# Side-chain changes in a nanobody designed against a bacterial acyl carrier protein

Target, bacterial acyl carrier protein: MTVTANETFAADAVAAHLKQFIVDALFIDMEPAEITDDMLLGTDVGVDSLGFAELLAHLEDEYGISVTDGEFVPDNFATVGRIVALVGRKLAG

Starting binder, a nanobody (VHH): EVQLVESGGGLVQAGESLRLSCAASGSLASSYFIGWYRQPPGKQREGVAAILSKGRLFYAESVKGRFAISKANAKNTVYLQMNSLRPEDTAVYYCKVLQRGTAYWGQGTQVTVSS

Folding the sequences together gives this model.
């Protein structure tokens, strides 16, 4: 497996950016730093179904990726960590 | 910067329909998310319907099959068609757009559904 420093830096930046977006755009009553990569966005953070649609739209716009209906599923969107992994796969692809 | 003005709200009886409009003062062409939200009395604001930049549509489960979101690009206007209204649909309805990571909201329009 080859993981470059750029992929590692991008993952951390994507995670930080996503946490800020969740707090600011989705009106989550938390500080961005309180959202860990493994917290469940639905139940632990409080993102509703339209909130996940906002996240999807933001990711596609910010990173120029296209997320299919098959990819817009809980396995990929349950946590910040899983979303970051999805973004990394889509950018590599 | 985009300014949004909602209209079309009012008092209706259960089972009736309303069509909300959200007029934008600027272009919606760079909007990658356009949505309707509502705030029922004494409750937090909740999402209702959205259009993403690729035309993908999302609906809250409670309104699916009854509400339809659409937009008219030539008029910089987004619509929410609300059919088969129920008393629990009573709320202030807001439109929202996302452009370049910034959220813009309208001032809201009241919808009241009597039983």
């Amino acid at each position: 497996m080859t993981v470059t420093a750029n992929e590692t830096f991008a993952a951390d930046a994507v995670a930080a950016h996503l946490k800020q977006f969740i707090v600011d755009a989705l009106f989550i009553d938390m500080e961005p730093a309180e959202i860990t990569d493994d917290m469940l966005l639905g139940t632990d953070v409080g993102v509703d179904s339209l909130g996940f649609a906002e996240l999807l739209a933001h990711l596609e716009d910010e990173y120029g990726i296209s997320v299919t209906d098959g990819e817009f599923v809980p396995d990929n969107f349950a946590t910040v960590g899983r979303i970051v992994a999805l973004v990394g796969r889509k950018l590599a692809g | 910067e985009v300014q949004l003005v909602e209209s079309g709200g009012g008092l209706v009886q259960a089972g009736e329909s309303l069509r909300l409009s959200c007029a934008a003062s600027g272009s919606l062409a760079s909007s990658y998310f356009i949505g309707w939200y509502r705030q029922p009395p004494g409750k937090q604001r909740e999402g209702v319907a959205a259009i993403l930049s690729k035309g993908r549509l999302f609906y809250a489960e409670s309104v699916k099959g009854r509400f339809a979101i659409s937009k008219a690009n030539a008029k910089n206007t987004v619509y929410l068609q609300m059919n088969s209204l129920r008393p629990e649909d009573t709320a202030v309805y807001y439109c929202k757009v996302l452009q370049r990571g910034t959220a813009y909201w309208g001032q809201g329009t009241q919808v009241t559904v009597s039983s």

The site on the target is largely helical. It combines hydrophobic residues (Phe21, Phe27, Leu50, Ala53, Ala57) with His58 and several acidic side chains (Glu54, Glu60, Asp61, Asp69). The starting binder meets it with all three complementarity-determining regions (CDRs) and with framework residues Tyr37 and Trp105. Numbering is sequential along each chain and follows no antibody scheme.

All structures and binding effects described here are computed rather than measured. Each trial changes the binder and is compared with the running best, initially the starting design.

Trial 1. Phe33→His alters a CDR1 residue that rests against target Ala53, Glu54 and Ala57. The swap is predicted to leave an equally good binder, and it is not kept. His33 retains only the Ala57 contact, while binder Arg45 now reaches target Phe27. Gains elsewhere may offset the lost packing.

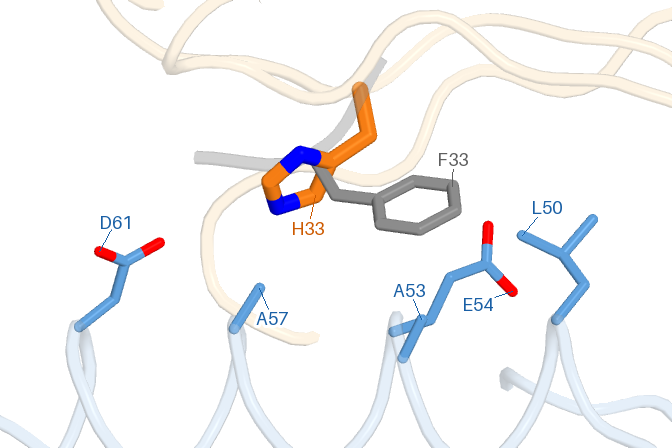
Phe33→His, with the old side chain in gray, the new in orange, and target Leu50, Ala53, Glu54, Ala57 and Asp61 in blue. Here and below, any dashes link polar atoms that lie close in one sampled model; some don't hold up in repeat predictions, and the text doesn't count them.

Trial 2. In Leu52→Asp + Arg56→His + Ala103→Tyr, the outgoing CDR2 leucine touches target Leu56 and Ala57. The arginine touches target Leu56, hydrogen-bonds to the Val67 backbone and forms a salt bridge with Asp69, while the CDR3 alanine has no stable contact. Predicted binding verdict: improved, and all three changes carry forward. The pose shifts, with Asp52 making no lasting contact, His56 grazing target Asp69 and Tyr103 lying against target Phe21. Binder Tyr37, Gln44 and Arg45 gather on target Phe27. The new seating may explain the gain, but no single change can be credited.

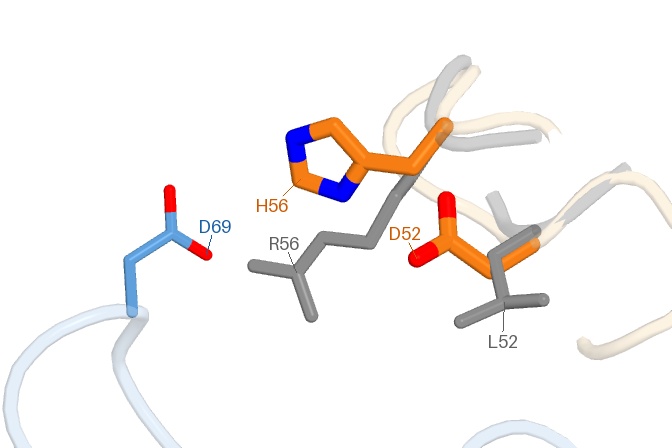
Arg56→His and Leu52→Asp with target Asp69, the old binder overlaid on the new pose.

Trial 3. Phe33→Ile + Phe58→Leu + Leu98→Tyr spans all three CDRs. On the target, the first residue covers Ala53, Glu54 and Ala57, the second Leu50 and Ala53, and the third Ala57 and Asp61. The variant is predicted to bind far less tightly than the running best and is dropped. No reliable pose emerges, so contacts cannot explain the loss.

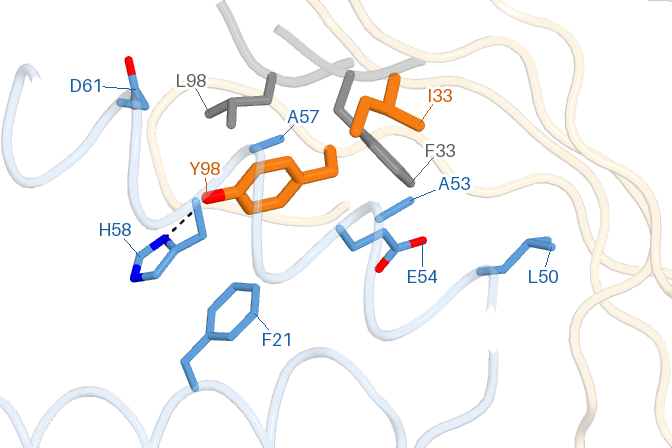
Leu98→Tyr and Phe33→Ile with target residues including Ala53, Glu54, Ala57 and Asp61.

Trial 4. Phe33→Leu replaces the ring lying over target Ala53, Glu54 and Ala57. Once it is introduced, the modelled interaction weakens, and Phe33 stays. Leucine reaches the same residues, but binder Tyr37 loses target Phe27 and binder Ala50 loses target Leu50. A branched side chain probably fits this alanine-rich helix face less well than a flat ring.

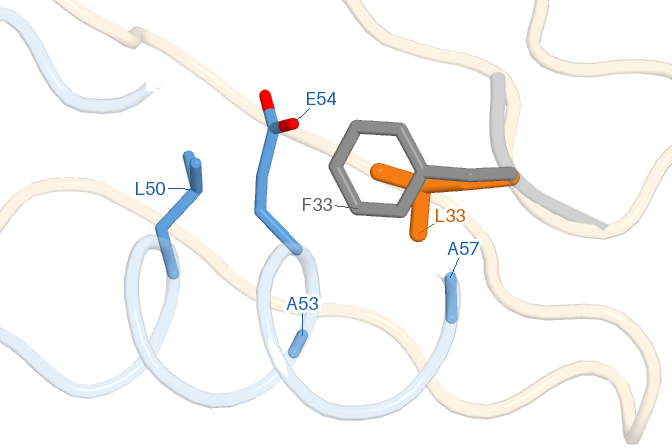
Phe33→Leu with target Leu50, Ala53, Glu54 and Ala57.

Trial 5. In Ala50→Tyr + Phe58→Gln + Thr102→His, the alanine touches target Leu50, the phenylalanine touches target Leu50 and Ala53, and the CDR3 threonine has no consistent partner. Swapping these in is expected to leave a far weaker binder, and none is kept. The pose is uncertain. Crowding or added polarity around target Leu50 is a possible cause, but the changes are not separated.

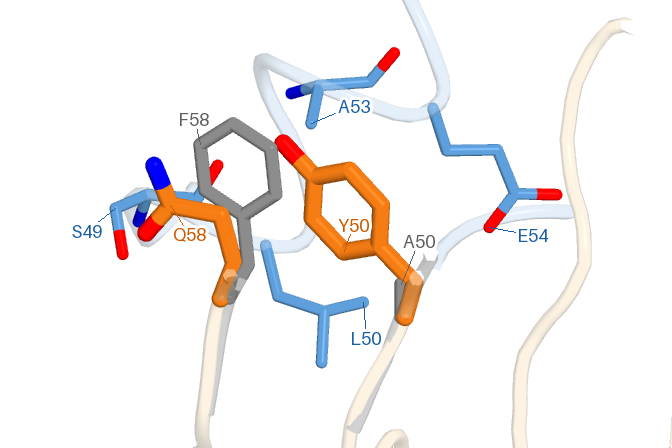
Phe58→Gln and Ala50→Tyr with target Ser49, Leu50, Ala53 and Glu54, the variant overlaid on the earlier pose.

Trial 6. Phe58→Leu alters the CDR2 ring that covers target Leu50 and Ala53. Computed binding verdict: worsened, so Phe58 stays. Leucine holds Leu50 but loses Ala53, and binder Lys54 trades its salt bridge with target Asp69 for one with Glu60. New polar contacts apparently do not repay the reduced hydrophobic cover.

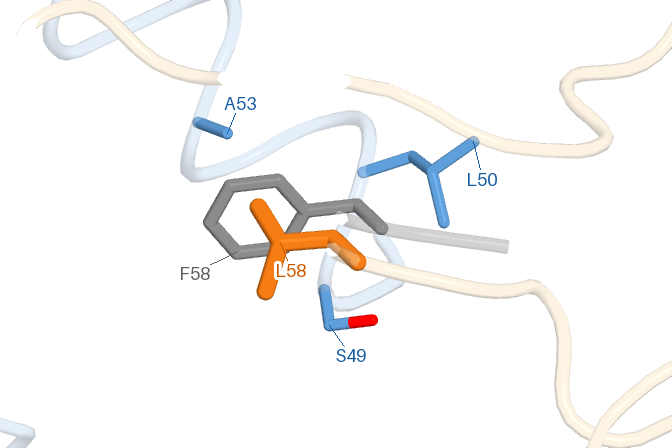
Phe58→Leu with target Ser49, Leu50 and Ala53.

Trial 7. Tyr103→Thr replaces the CDR3 ring next to target Phe21. Taken alone, this variant is expected to bind about as tightly as the running best, which stands. Threonine makes no lasting contact, suggesting that the packing against Phe21 contributes little in this design.

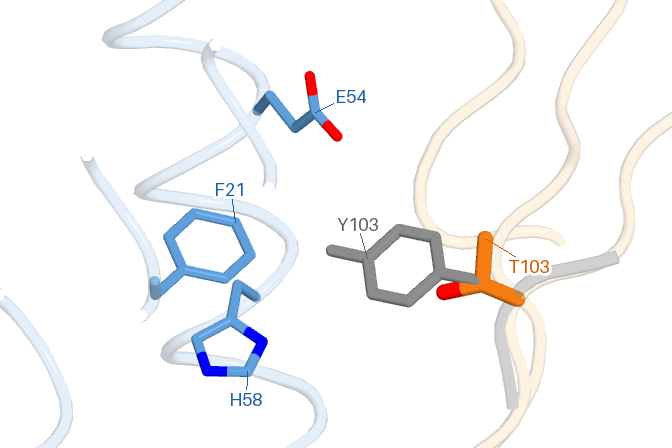
Tyr103→Thr with target Phe21, Glu54 and His58.

Trial 8. Tyr59→Phe removes the hydroxyl from a CDR2 residue that brushes target Ser49 and Leu50. The predicted interaction persists essentially unaltered, and Tyr59 stays. Phenylalanine only skims Ser49, consistent with a peripheral position.

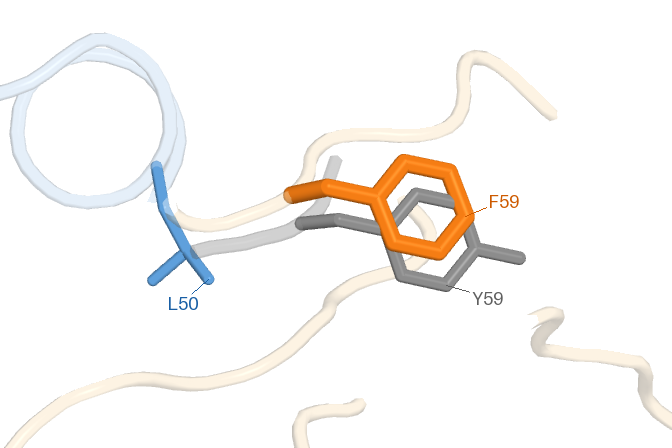
Tyr59→Phe with target Leu50.

Trial 9. Arg100→His changes a CDR3 residue in glancing contact with target Asp61. The swap is predicted to leave an equally good binder and is not kept. Histidine meets Asp61 just as lightly, so the arginine's charge probably adds little here.

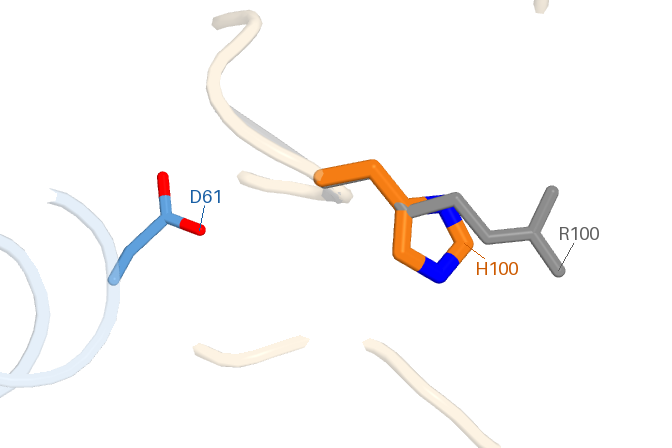
Arg100→His with target Asp61.

Trial 10. Phe58→Ile puts a β-branched residue in place of the ring on target Leu50 and Ala53. Predicted binding verdict: worsened, and Phe58 remains. Isoleucine touches target Ser49 and Leu50 but, like leucine, misses Ala53. The ring's ability to span Leu50 and Ala53 seems to matter more than hydrophobicity alone.

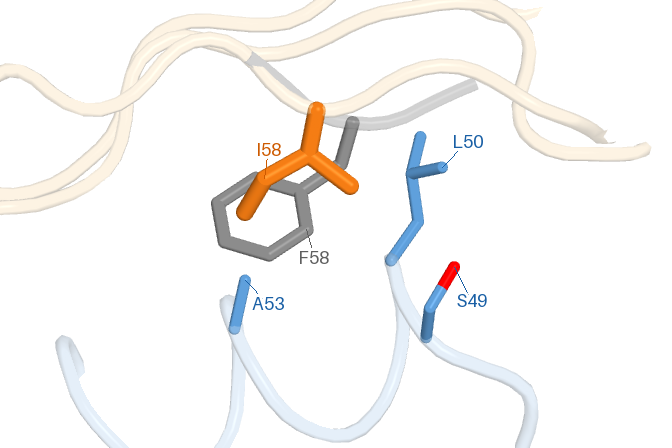
Phe58→Ile with target Ser49, Leu50 and Ala53.

Trial 11. In Ile34→Met + Asp52→Leu + Tyr103→Glu, only the tyrosine starts with a stable contact, to target Phe21. The variant is predicted to bind less tightly than the running best and is dropped. Met34 stays out of the interface, Leu52 regains target Leu56, and Glu103 sits close to target Glu54. Repulsion between these carboxylates is a plausible cause, though it is not isolated.

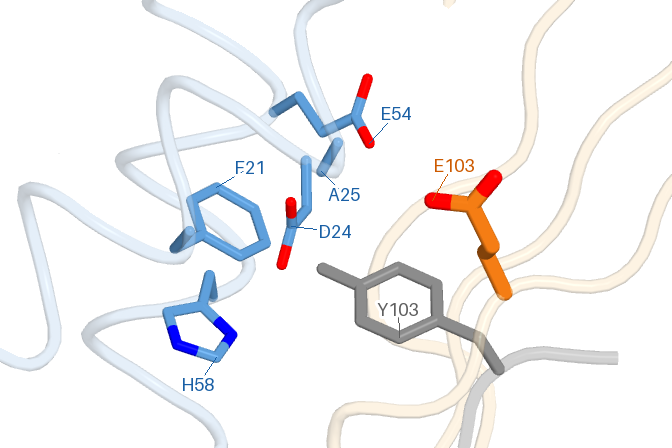
Tyr103→Glu with target Phe21, Asp24, Ala25, Glu54 and His58.

Trial 12. Tyr32→Arg changes a CDR1 residue lying against target Glu60 and Asp61. Once it is introduced, the modelled interaction strengthens, and the variant becomes the running best. Arginine preserves both contacts and adds a salt bridge to Asp61. The gain likely comes from a long side chain that still packs while bringing positive charge to an acidic patch.

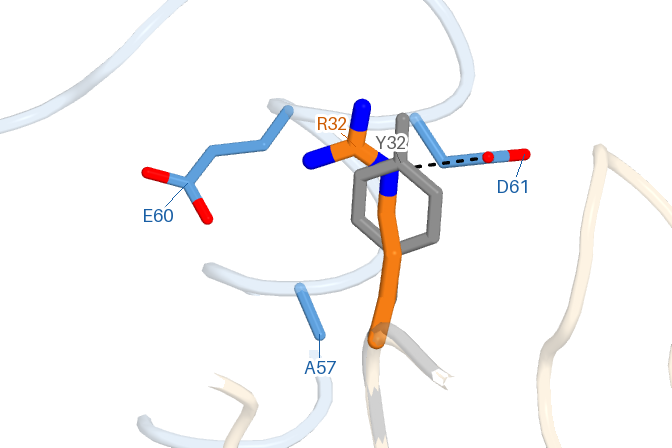
Tyr32→Arg with target Ala57, Glu60 and Asp61.

Trial 13. In Arg32→Tyr + His56→Arg + Tyr103→Asn, the outgoing arginine touches target Glu60 and pairs with Asp61, and the histidine grazes target Asp69. Tyr103 touches target Phe21 and now hydrogen-bonds to His58. Swapping these in is expected to leave a weaker binder, and none is kept. Tyr32 touches only Asp61, Arg56 pairs with Asp69, and Asn103 has no stable partner. The restored salt bridge apparently cannot offset the combined losses.

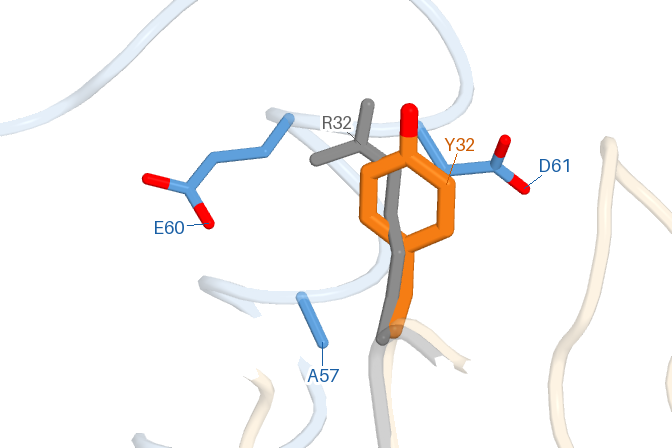
Arg32→Tyr with target Ala57, Glu60 and Asp61.

Trial 14. Phe33→Ser places a small polar residue where the ring meets target Ala53, Glu54 and Ala57. Computed binding verdict: greatly worsened, so the change is dropped. Serine hydrogen-bonds to Glu54 but gives up the packing, probably leaving the helix face poorly covered.

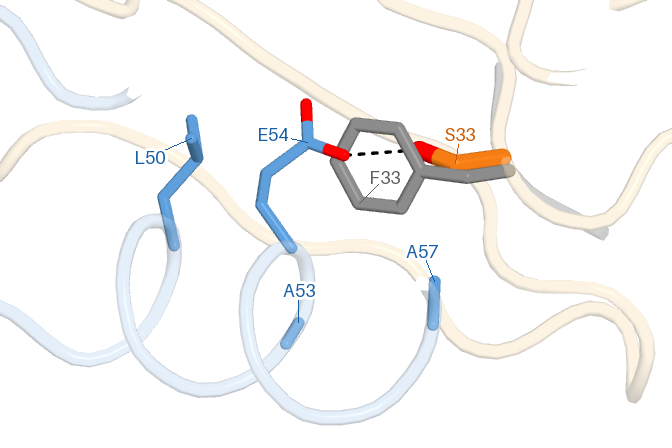
Phe33→Ser with target Leu50, Ala53, Glu54 and Ala57.

Trial 15. Phe33→Leu, now alongside binder Arg32, again replaces the ring on target Ala53, Glu54 and Ala57. The variant is predicted to bind far less tightly than the running best and is not kept. Leucine retains those neighbours, while binder Tyr103 loses its hydrogen bond to target His58. The contacts do not fully explain so large a drop, but side-chain shape is again a likely factor.

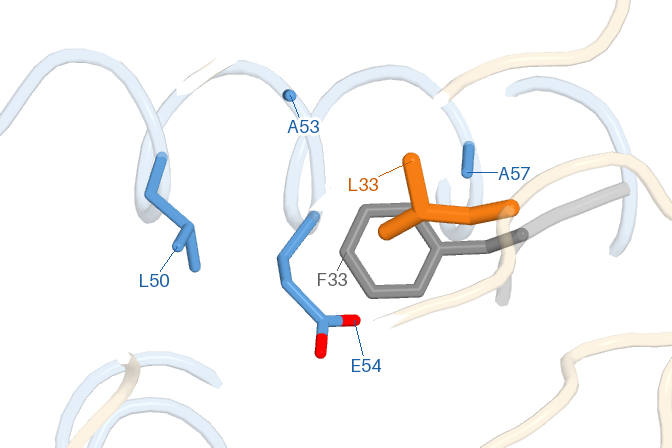
Phe33→Leu with target Leu50, Ala53, Glu54 and Ala57.

Trial 16. Phe33→Trp enlarges the ring facing target Ala53, Glu54 and Ala57. With it in place, the predicted interaction strengthens, and the change carries forward. Tryptophan keeps those contacts and extends to target Leu50. Its broad, flat surface seems to outweigh losses elsewhere, including the salt bridge from binder Lys54 to target Asp69.

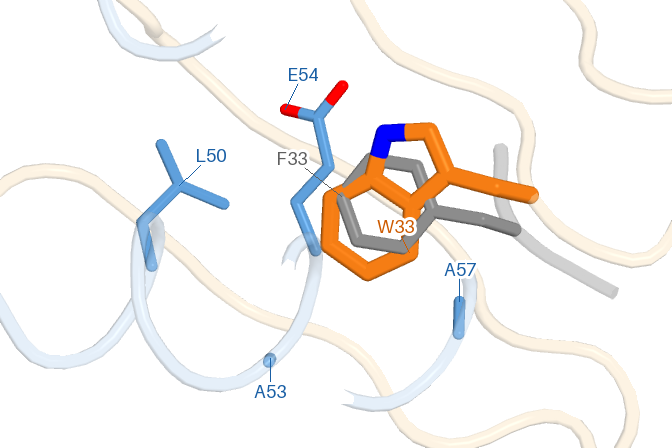
Phe33→Trp with target Leu50, Ala53, Glu54 and Ala57.

Trial 17. Arg100→Gln neutralizes the residue at the fringe of target Asp61. The swap is expected to leave an equally good binder, and Arg100 stays. Glutamine also only brushes Asp61, again suggesting that charge matters little without a close partner.

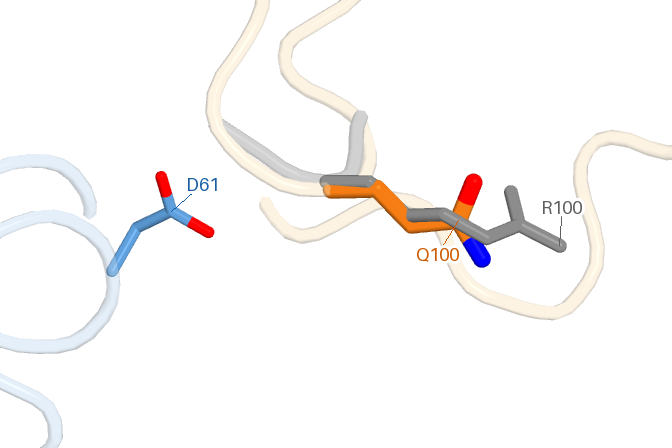
Arg100→Gln with target Asp61.

Trial 18. Lys96→Phe + Leu98→Pro + Tyr103→Phe alters CDR3. The lysine forms a salt bridge with target Glu54, the leucine touches target Asp61, and the tyrosine leans on and hydrogen-bonds to target His58. Predicted binding verdict: greatly worsened, and the set is dropped. The binder cannot be placed with confidence. Phenylalanine can supply neither polar interaction, and proline may distort the loop, but each change's share is unknown.

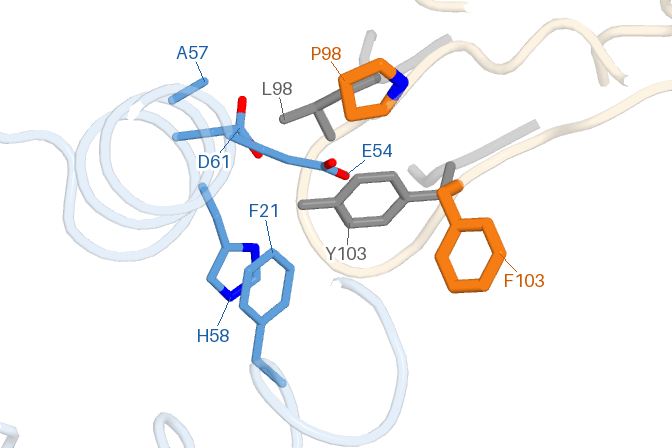
Tyr103→Phe and Leu98→Pro with target Phe21, Glu54, Ala57, His58 and Asp61, the variant overlaid on the earlier pose.

Trial 19. In Arg32→Met + Lys96→Asn + Leu98→His, the arginine and lysine pair with target Asp61 and Glu54, respectively, and the leucine touches Asp61. The variant is predicted to bind far less tightly than the running best and is not kept. Met32 and His98 both touch Asp61, the histidine adding a hydrogen bond, while Asn96 has no lasting contact. Losing both salt bridges probably contributes, although the changes are not separated.

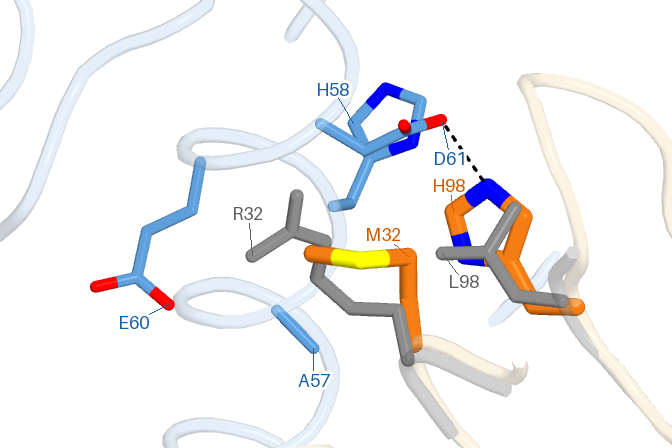
Arg32→Met and Leu98→His with target Ala57, His58, Glu60 and Asp61.

The best design overall is that of trial 16, carrying Tyr32→Arg + Phe33→Trp + Leu52→Asp + Arg56→His + Ala103→Tyr. It is predicted to bind far better than the starting design, and its interface is modelled with confidence.

Final binder: EVQLVESGGGLVQAGESLRLSCAASGSLASSRWIGWYRQPPGKQREGVAAIDSKGHLFYAESVKGRFAISKANAKNTVYLQMNSLRPEDTAVYYCKVLQRGTYYWGQGTQVTVSS

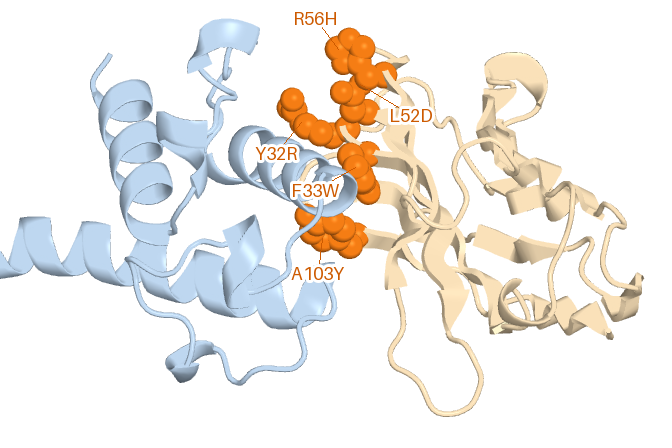
The final complex, with the target in pale blue, the binder in pale orange and the side chains that differ from the start as orange spheres.

The predictions favor a binder that lays aromatic rings across the target helix bearing Leu50, Ala53 and Ala57. At binder position 33, tryptophan does best, histidine roughly matches phenylalanine, and leucine and serine fall behind. At position 58, phenylalanine is preferred to leucine or isoleucine.

They also favor positive charges that pair directly with the target's acids: binder Arg32 with Asp61 and, though never varied alone, binder Lys96 with Glu54. Framework Tyr37, Arg45 and Trp105 surround target Phe27, but their importance is untested. In CDR3, Leu98 and the Gly101 backbone meet target Asp61, and Tyr103 meets target His58. Binder positions 59 and 100 tolerate the changes tried, and position 103 accepts threonine in an earlier design.

The predictions argue against small or aliphatic replacements for the rings at binder positions 33 and 58. Less certainly, because the evidence comes from combined changes, they also disfavor placing a carboxylate beside target Glu54 or giving up the salt bridges to Glu54 and Asp61 together.